Target, a bacterial peptide chain release factor N(5)-glutamine methyltransferase (possibly one domain): MALDGGEDGLDFYDRYLGDALNLLKPGGGVFFEIGYDQGAAVKKLMDDYGFSNVRIDKDLAGLDRYASAVLEA

Starting antibody Fv, numbered sequentially along each chain: VH: QVQLQQSGPELVRPGVSVKISCKGSGYTFKYPGMHWVKQSHAESLEWIGVINTRIDYTNYNQKFKDKATMTVDISSSTAYLELARLTSEDSAIYYCARLVLMDGGKAYWGQGTLVTVSS VL: DIVMTQTPKFLLVSAGDKVTITCKASQSILDGVTWYQQKPGQSPKLLIYYASERAAGVPDRFTGSGYGTDFTFTISTVQAEDLAVYFCQQSDTLPHTFGGGTKVEIK

Here is the predicted structure of the unmutated complex.
Amino acid sequence: MALDGGEDGLDFYDRYLGDALNLLKPGGGVFFEIGYDQGAAVKKLMDDYGFSNVRIDKDLAGLDRYASAVLEA
Amino acid sequence: QVQLQQSGPELVRPGVSVKISCKGSGYTFKYPGMHWVKQSHAESLEWIGVINTRIDYTNYNQKFKDKATMTVDISSSTAYLELARLTSEDSAIYYCARLVLMDGGKAYWGQGTLVTVSS
Amino acid sequence: DIVMTQTPKFLLVSAGDKVTITCKASQSILDGVTWYQQKPGQSPKLLIYYASERAAGVPDRFTGSGYGTDFTFTISTVQAEDLAVYFCQQSDTLPHTFGGGTKVEIK
């Protein structure tokens, strides 16, 4: 999982979310794994890109694991 | 520093249209959302919608869907709000705004454009 | 649409007083509340986002709390320059919606 690199992993999410906007249609969404401590930053990034219903989900140990959001129709 | 500069006040008759501009300066628009907000009086703010400056995407508050049209000219870093078939109910201050949470929790608001619809 | 019910509508206070403003959302918006200050003749200014996070440059006397449906905004020691209308806004779900505003006046 290349996502565990701290601040450098945010460049990856920044690129991924920018590319996702180019591919999504209204009503579409994203769902992806994140690093265990990256939830707060990824949430801000998704909001700044204009996604809605942003959610950060944790694993059973209570650590950040998944991010999801939608581009509302 | 970073500014969203809006076009000046409009005094118009009922039934015409007006087009408000919002030009960004002093800041690179990395994130694509531009929001528009109506203020009819000191305690009344209403979200009109959002336009994405990177892709062909808009989302309108249903209340404004037949009233407002948002467009953007990326080459000039300028967003536009057009208001159609104006009535006195449309008299308000209109703001453009961008939010950048990744940069320490910042919001950029235009200075507002007063639209007055007189009979 | 999510209704944000903001109370009170008006406060007349003295410098040094504590100001408390509440917003209730008609359904859960998690921490998706933003608080704005609008001074006379000015555009809104972001004070608090994600219910409790202070925006860049915002003094410590401004705080927010809450999760789900009930949100509180506080000015711990109000100052003369805090005269403004304050708004909550939910930004979890489109369309974004604002509370009805609270006018704070200083004696």
């Amino acid at each position: 999982m290349a996502l565990d690199g701290g601040e450098d992993g945010l460049d990856f999410y920044d690129r991924y979310l920018g590319d996702a906007l180019n591919l999504l249609k209204p009503g579409g969404g994203v769902f992806f794994e994140i690093g265990y401590d990256q939830g707060a930053a990824v949430k801000k990034l998704m909001d700044d890109y204009g996604f809605s219903n942003v959610r950060i989900d944790k694993d059973l140990a209570g650590l950040d694991r998944y991010a999801s959001a939608v581009l509302e129709a | 520093q970073v500014q969203l500069q809006q076009s000046g006040p409009e005094l118009v008759r009922p039934g015409v249209s007006v087009k408000i501009s919002c030009k960004g300066s002093g800041y690179t628009f990395k994130y694509p959302g531009m929001h528009w907000v109506k203020q009819s009086h000191a305690e009344s703010l209403e979200w009109i919608g959002v336009i994405n400056t990177r892709i062909d995407y808009t989302n309108y508050n249903q209340k404004f869907k037949d009233k407002a049209t948002m467009t953007v000219d990326i080459s000039s870093s300028t967003a536009y709000l057009e208001l159609a078939r104006l009535t006195s109910e449309d008299s308000a201050i209109y703001y453009c705004a961008r939010l950048v949470l990744m940069d320490g929790g910042k919001a950029y608001w235009g200075q507002g454009t007063l639209v007055t619809v007189s009979s | 649409d999510i209704v944000m019910t903001q109370t009170p509508k008006f406060l007349l206070v003295s410098a040094g007083d504590k100001v408390t403003i509440t917003c209730k959302a008609s359904q859960s918006i998690l921490d998706g509340v933003t608080w704005y200050q609008q001074k006379p003749g000015q555009s809104p200014k972001l004070l608090i986002y994600y219910a409790s996070e202070r925006a860049a440059g915002v003094p410590d006397r401004f705080t927010g709390s809450g999760y789900g449906t009930d949100f509180t905004f506080t000015i711990s020691t109000v100052q003369a320059e805090d005269l403004a209308v304050y708004f909550c806004q939910q930004s979890d779900t489109l369309p974004h919606t604002f509370g009805g505003g609270t006018k704070v006046e200083i004696k």

All structures and binding outcomes here are computed predictions, and none comes from an assay.

## Mutant 1

Problem: Heavy-chain Tyr57 in CDR-H2 packs against target Pro26 and Leu71 and hydrogen-bonds to the Glu72 backbone. How does H:Y57P compare with the reference, initially the starting design? (H: and L: mark antibody chains; unprefixed residues are the target's.)

Solution: It ranks worse. Although neighbors gain contacts, proline keeps only Leu71, probably lacking the reach to span these loops.

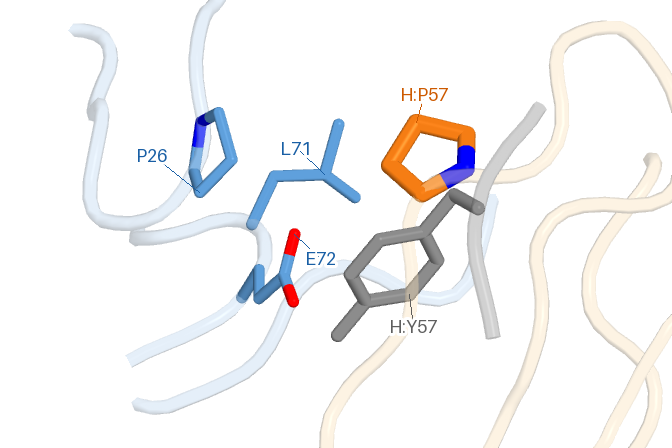
H:Y57P near Pro26, Leu71 and Glu72, with the old side chain gray, the new orange and target residues blue. Dashes in these pictures mark polar contacts in a single prediction; the text goes by what most predictions agree on, which may be fewer bonds.

## Mutant 2

Problem: H:Asn59 hydrogen-bonds to the Ala73 backbone, and L:Leu94 rests against Glu72. What do H:N59V and L:L94I do together?

Solution: The pair comes out behind in the prediction. Isoleucine retains Glu72, but valine's side chain cannot hydrogen-bond, and light-chain contacts with Arg55 disappear. Either substitution could be responsible.

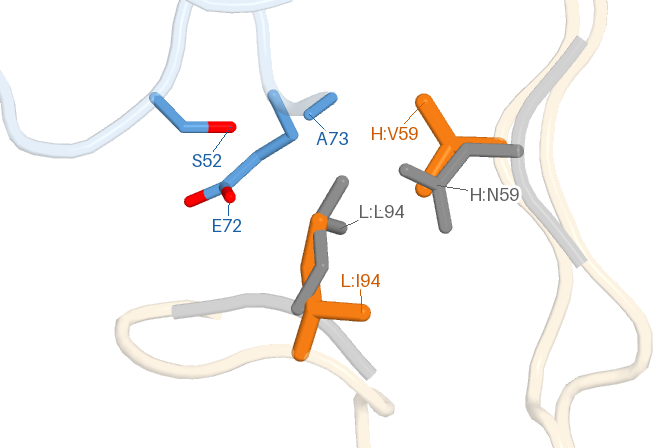
H:N59V and L:L94I with Ser52, Glu72 and Ala73.

## Mutant 3

Problem: H:Tyr31 in CDR-H1 lies against Leu45, Asp48 and Tyr49. L:Asp92 pairs with Arg55 and makes a backbone hydrogen bond with Asn53. How do H:Y31D and L:D92E fare?

Solution: They rank far worse, with no reliable binding position. Replacing a ring with negative charge beside Asp48 is a plausible cause, though untested alone.

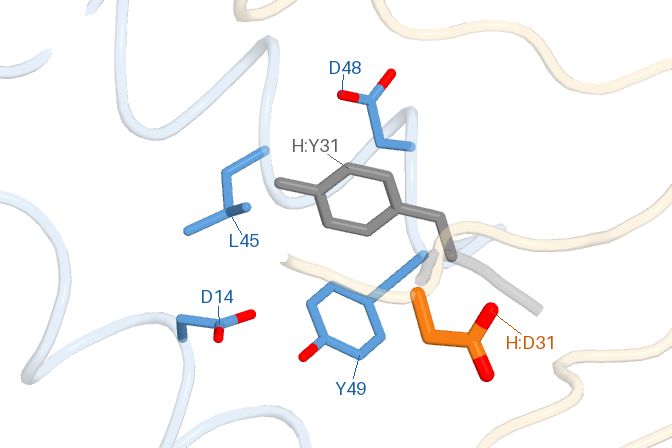
H:Y31D with Leu45, Asp48 and Tyr49.

## Mutant 4

Problem: H:Leu99 in CDR-H3 grazes Asp48. What follows from H:L99E?

Solution: It is computed to be strongly unfavorable, and the complex cannot be modelled with confidence. The helix bearing Asp47 and Asp48 probably repels the added carboxylate.

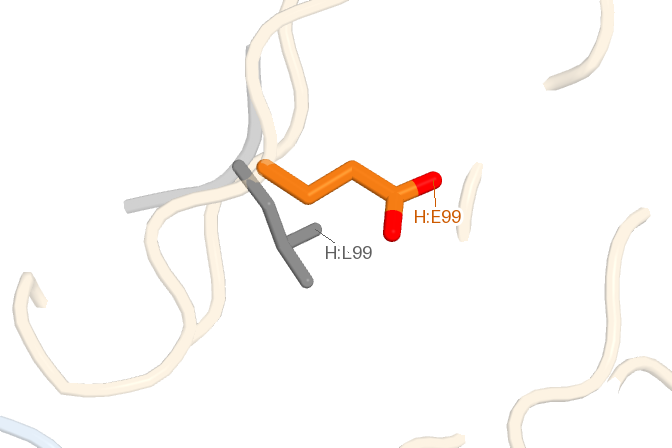
H:L99E overlaid on the reference's pose, with no target residue close enough to draw.

## Mutant 5

Problem: H:Arg54 in CDR-H2 brushes Gly18 and Tyr49, while L:Asp31 forms a salt bridge with Lys43. What about H:R54M with L:D31S?

Solution: This mutant falls far behind in the prediction, its placement uncertain. Two charges vanish, including Lys43's partner, and their effects cannot be separated.

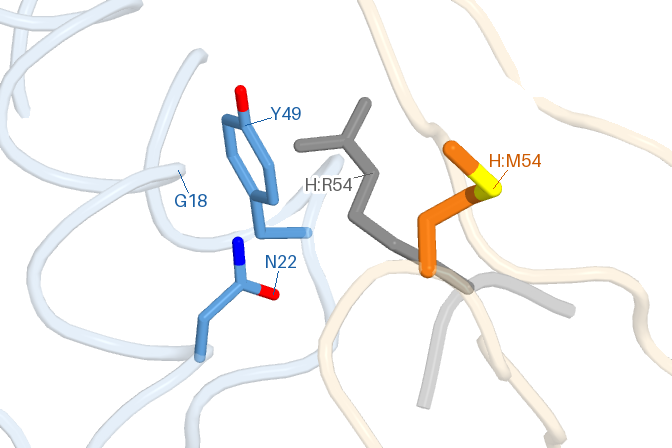
H:R54M with Gly18, Asn22 and Tyr49.

## Mutant 6

Problem: H:Gly33 in CDR-H1 makes no lasting target contact. Does H:G33S matter?

Solution: It ranks far better and becomes the reference. Serine lightly touches Asp48, Tyr49 and Gly50, and L:Tyr49 gains a hydrogen bond to Lys44. These modest gains hardly explain the result; serine may also steady the loop, being less flexible than glycine.

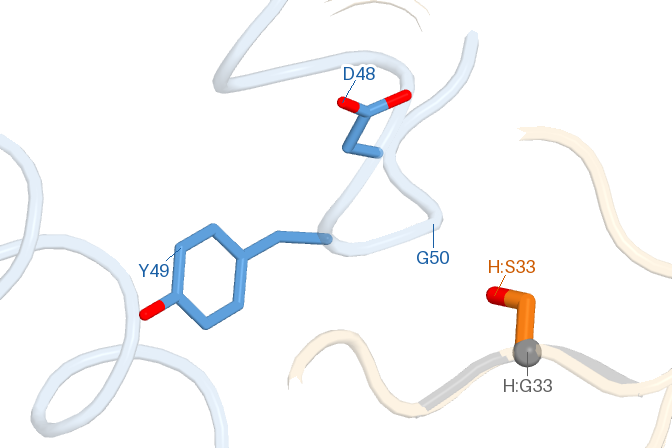
H:G33S with Asp48, Tyr49 and Gly50.

## Mutant 7

Problem: H:Arg54 now packs against Tyr49. How does H:R54Y compare?

Solution: The substitution is computed to be very unfavorable. Tyrosine finds no steady partner, and the bond from L:Tyr49 to Lys44 goes. A rigid ring may fit poorly where a flexible, charged chain could settle.

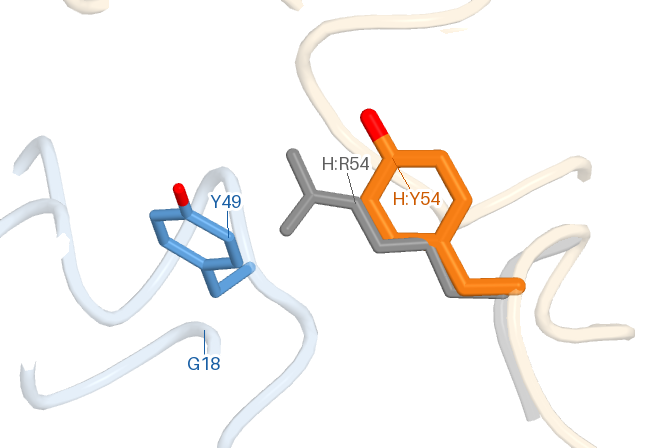
H:R54Y with Gly18 and Tyr49.

## Mutant 8

Problem: H:Leu99 still only skims Asp48, and L:Gly32 in CDR-L1 has no regular partner. What do H:L99R and L:G32Q bring?

Solution: Together they come out ahead in the prediction and are carried forward. Arginine forms a salt bridge with Asp47, while glutamine brushes Lys43 and Asp47. H:Ser33 and H:Val50 engage Ala73, and H:Pro32 reaches Leu21, though H:Tyr57 and H:Asn59 lose their bonds to Glu72 and Ala73, respectively. Charge pairing would fit the opposite result with H:L99E, but glutamine may contribute too.

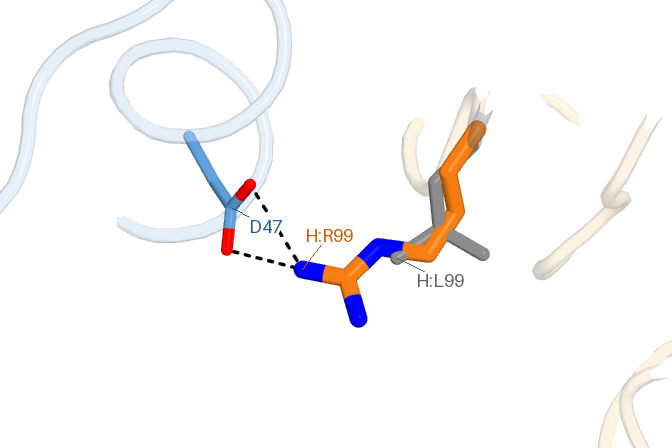
H:L99R with Asp47.

## Mutant 9

Problem: H:Tyr31 covers Leu45, Asp48 and Tyr49. Where does H:Y31N rank?

Solution: It ranks worse than the new reference. Asparagine keeps only Asp48, and H:Pro32 leaves Leu21. A short polar group probably cannot cover this partly hydrophobic patch.

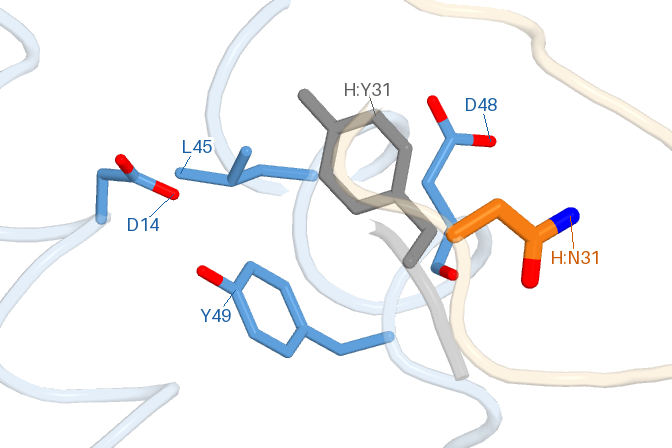
H:Y31N with Leu45, Asp48 and Tyr49.

## Mutant 10

Problem: H:Arg54 now rests on Leu21, and H:Arg99 pairs with Asp47. What happens with H:R54N and H:R99N?

Solution: The mutant ranks far worse and yields no trustworthy docking. Shortening and neutralizing both side chains presumably costs packing and the salt bridge, in unknown shares.

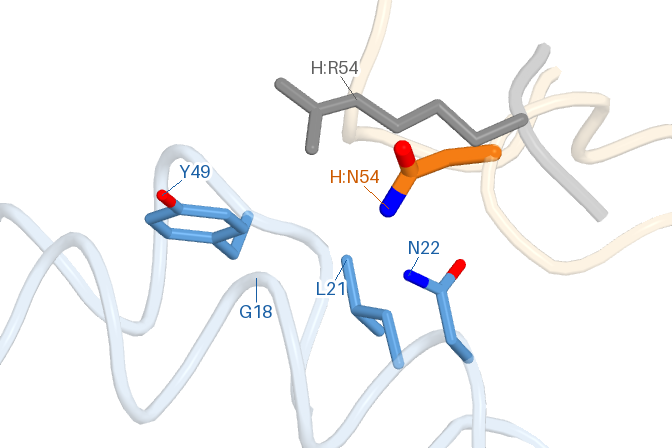
H:R54N with Gly18, Leu21, Asn22 and Tyr49.

## Mutant 11

Problem: H:Ser33 hydrogen-bonds to the Ala73 backbone. What does the reversion H:S33G do?

Solution: It comes out behind in the prediction. Glycine holds no steady contact, and H:Tyr57 switches its hydrogen bond from Gly27 to Glu72. Serine helped even before bonding to Ala73, so loop shape may matter alongside the hydroxyl.

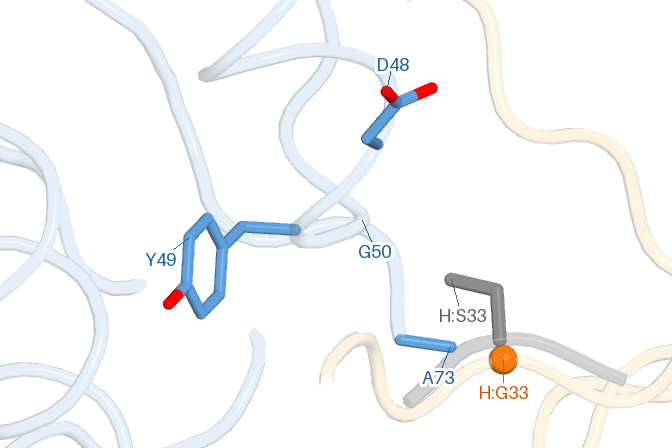
H:S33G with Asp48, Tyr49, Gly50 and Ala73.

## Mutant 12

Problem: L:Tyr50 in CDR-L2 leans on Lys43 and hydrogen-bonds to Asp47, while L:Leu94 packs against Glu72. How do L:Y50F and L:L94S fare?

Solution: The combination is computed to be unfavorable. Phenylalanine contacts Lys43, Lys44 and Asp47 without the hydrogen bond, and position 94 trades packing for a backbone bond with Glu72. H:Ser33 and H:Val50 release Ala73. The missing tyrosine hydroxyl may matter, but is not isolated.

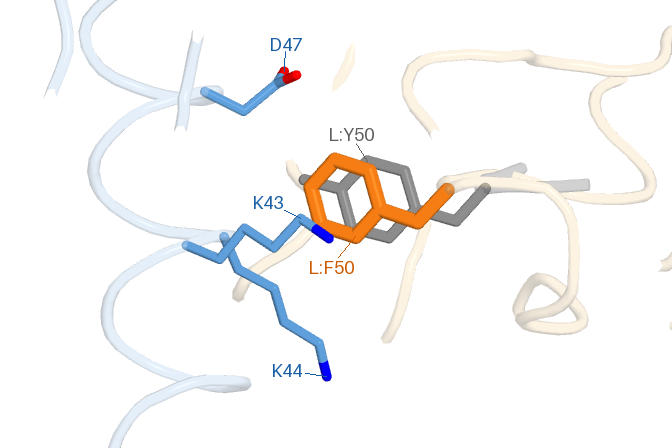
L:Y50F with Lys43, Lys44 and Asp47.

## Mutant 13

Problem: H:Y31G removes the side chain lying on Leu45, Asp48 and Tyr49. What is the effect?

Solution: It ranks far worse. Glycine only grazes Tyr49, H:Lys30 loses its salt bridge with Asp14, and H:Pro32 leaves Leu21 and Tyr49. New bonds to the Tyr49 backbone do not compensate, suggesting that the ring anchors CDR-H1.

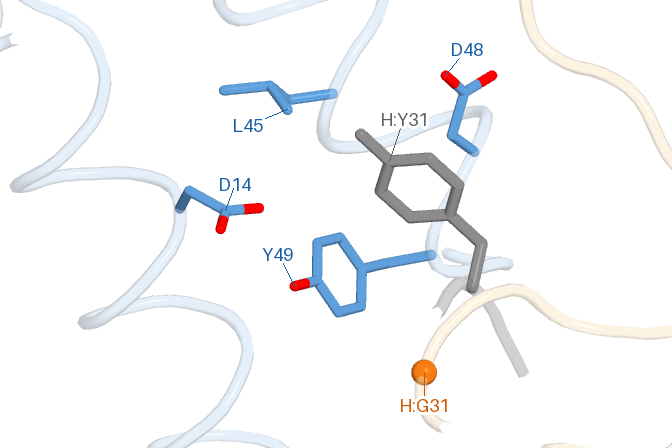
H:Y31G with Asp14, Leu45, Asp48 and Tyr49.

## Mutant 14

Problem: H:Arg54 lies against Leu21. How does H:R54G perform?

Solution: The prediction puts it behind. Glycine makes no lasting contact, and neighboring contacts with Leu21 and Ala73 lapse. Arginine's long chain probably helps seat the loop.

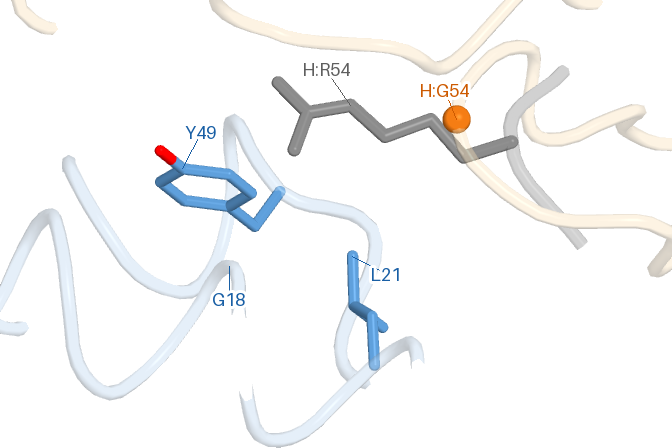
H:R54G with Gly18, Leu21 and Tyr49.

## Mutant 15

Problem: H:Y31F removes just the hydroxyl from the ring touching Leu45, Asp48 and Tyr49. Does the ranking change?

Solution: The mutant ranks worse. Phenylalanine keeps all three partners, so the contacts leave the difference unexplained.

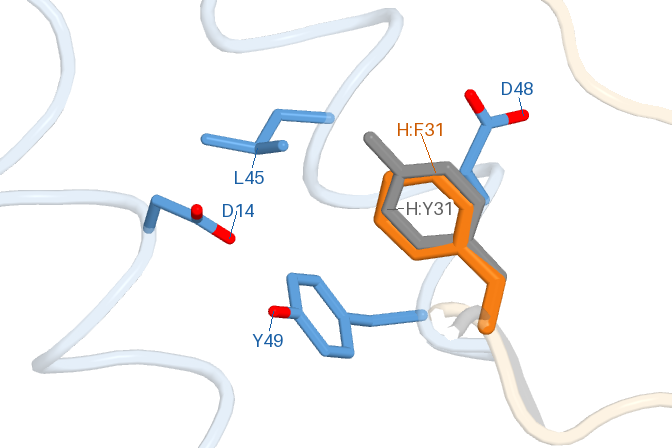
H:Y31F with Leu45, Asp48 and Tyr49.

## Mutant 16

Problem: H:Y31P puts a small, rigid ring in place of the tyrosine on Leu45, Asp48 and Tyr49. What results?

Solution: Proline is computed to be unfavorable. It reaches only Asp48, while neighbors lose contacts with Leu21 and Ala73 and gain others. It seems too compact to cover the patch.

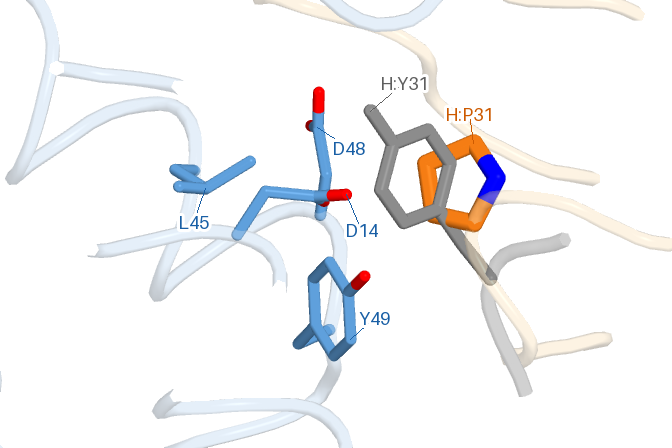
H:Y31P with Leu45, Asp48 and Tyr49.

## What the target wants

The best design is mutant 8, carrying H:G33S, H:L99R and L:G32Q. It ranks far better than the start, and its predicted interface is moderately confident.

Final sequence: VH: QVQLQQSGPELVRPGVSVKISCKGSGYTFKYPSMHWVKQSHAESLEWIGVINTRIDYTNYNQKFKDKATMTVDISSSTAYLELARLTSEDSAIYYCARRVLMDGGKAYWGQGTLVTVSS VL: DIVMTQTPKFLLVSAGDKVTITCKASQSILDQVTWYQQKPGQSPKLLIYYASERAAGVPDRFTGSGYGTDFTFTISTVQAEDLAVYFCQQSDTLPHTFGGGTKVEIK

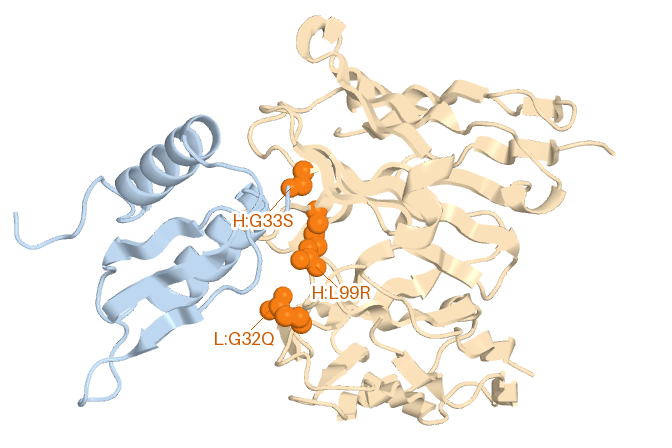
The final complex, with the target pale blue, the binder pale orange and substituted side chains as orange spheres.

The predictions favor tyrosine at H:31, covering Leu45, Asp48 and Tyr49, and serine over glycine at H:33. They also favor long side chains at H:54 and H:57: arginine against Leu21, and tyrosine across Pro26 and the target's C-terminal residues.

Along the helix from Lys43 to Asp48, they favor complementary partners: H:Arg99 and L:Tyr50 for Asp47, and L:Asp31 for Lys43, although these preferences rest on paired substitutions. H:Leu101 and H:Met102 pack on this helix and bond to Asp48 through their backbones, and H:Lys30 pairs with Asp14, but these three were never varied.

The predictions argue against acidic side chains near Asp47 and Asp48, shrinking H:31 or H:57, and putting tyrosine or glycine at H:54.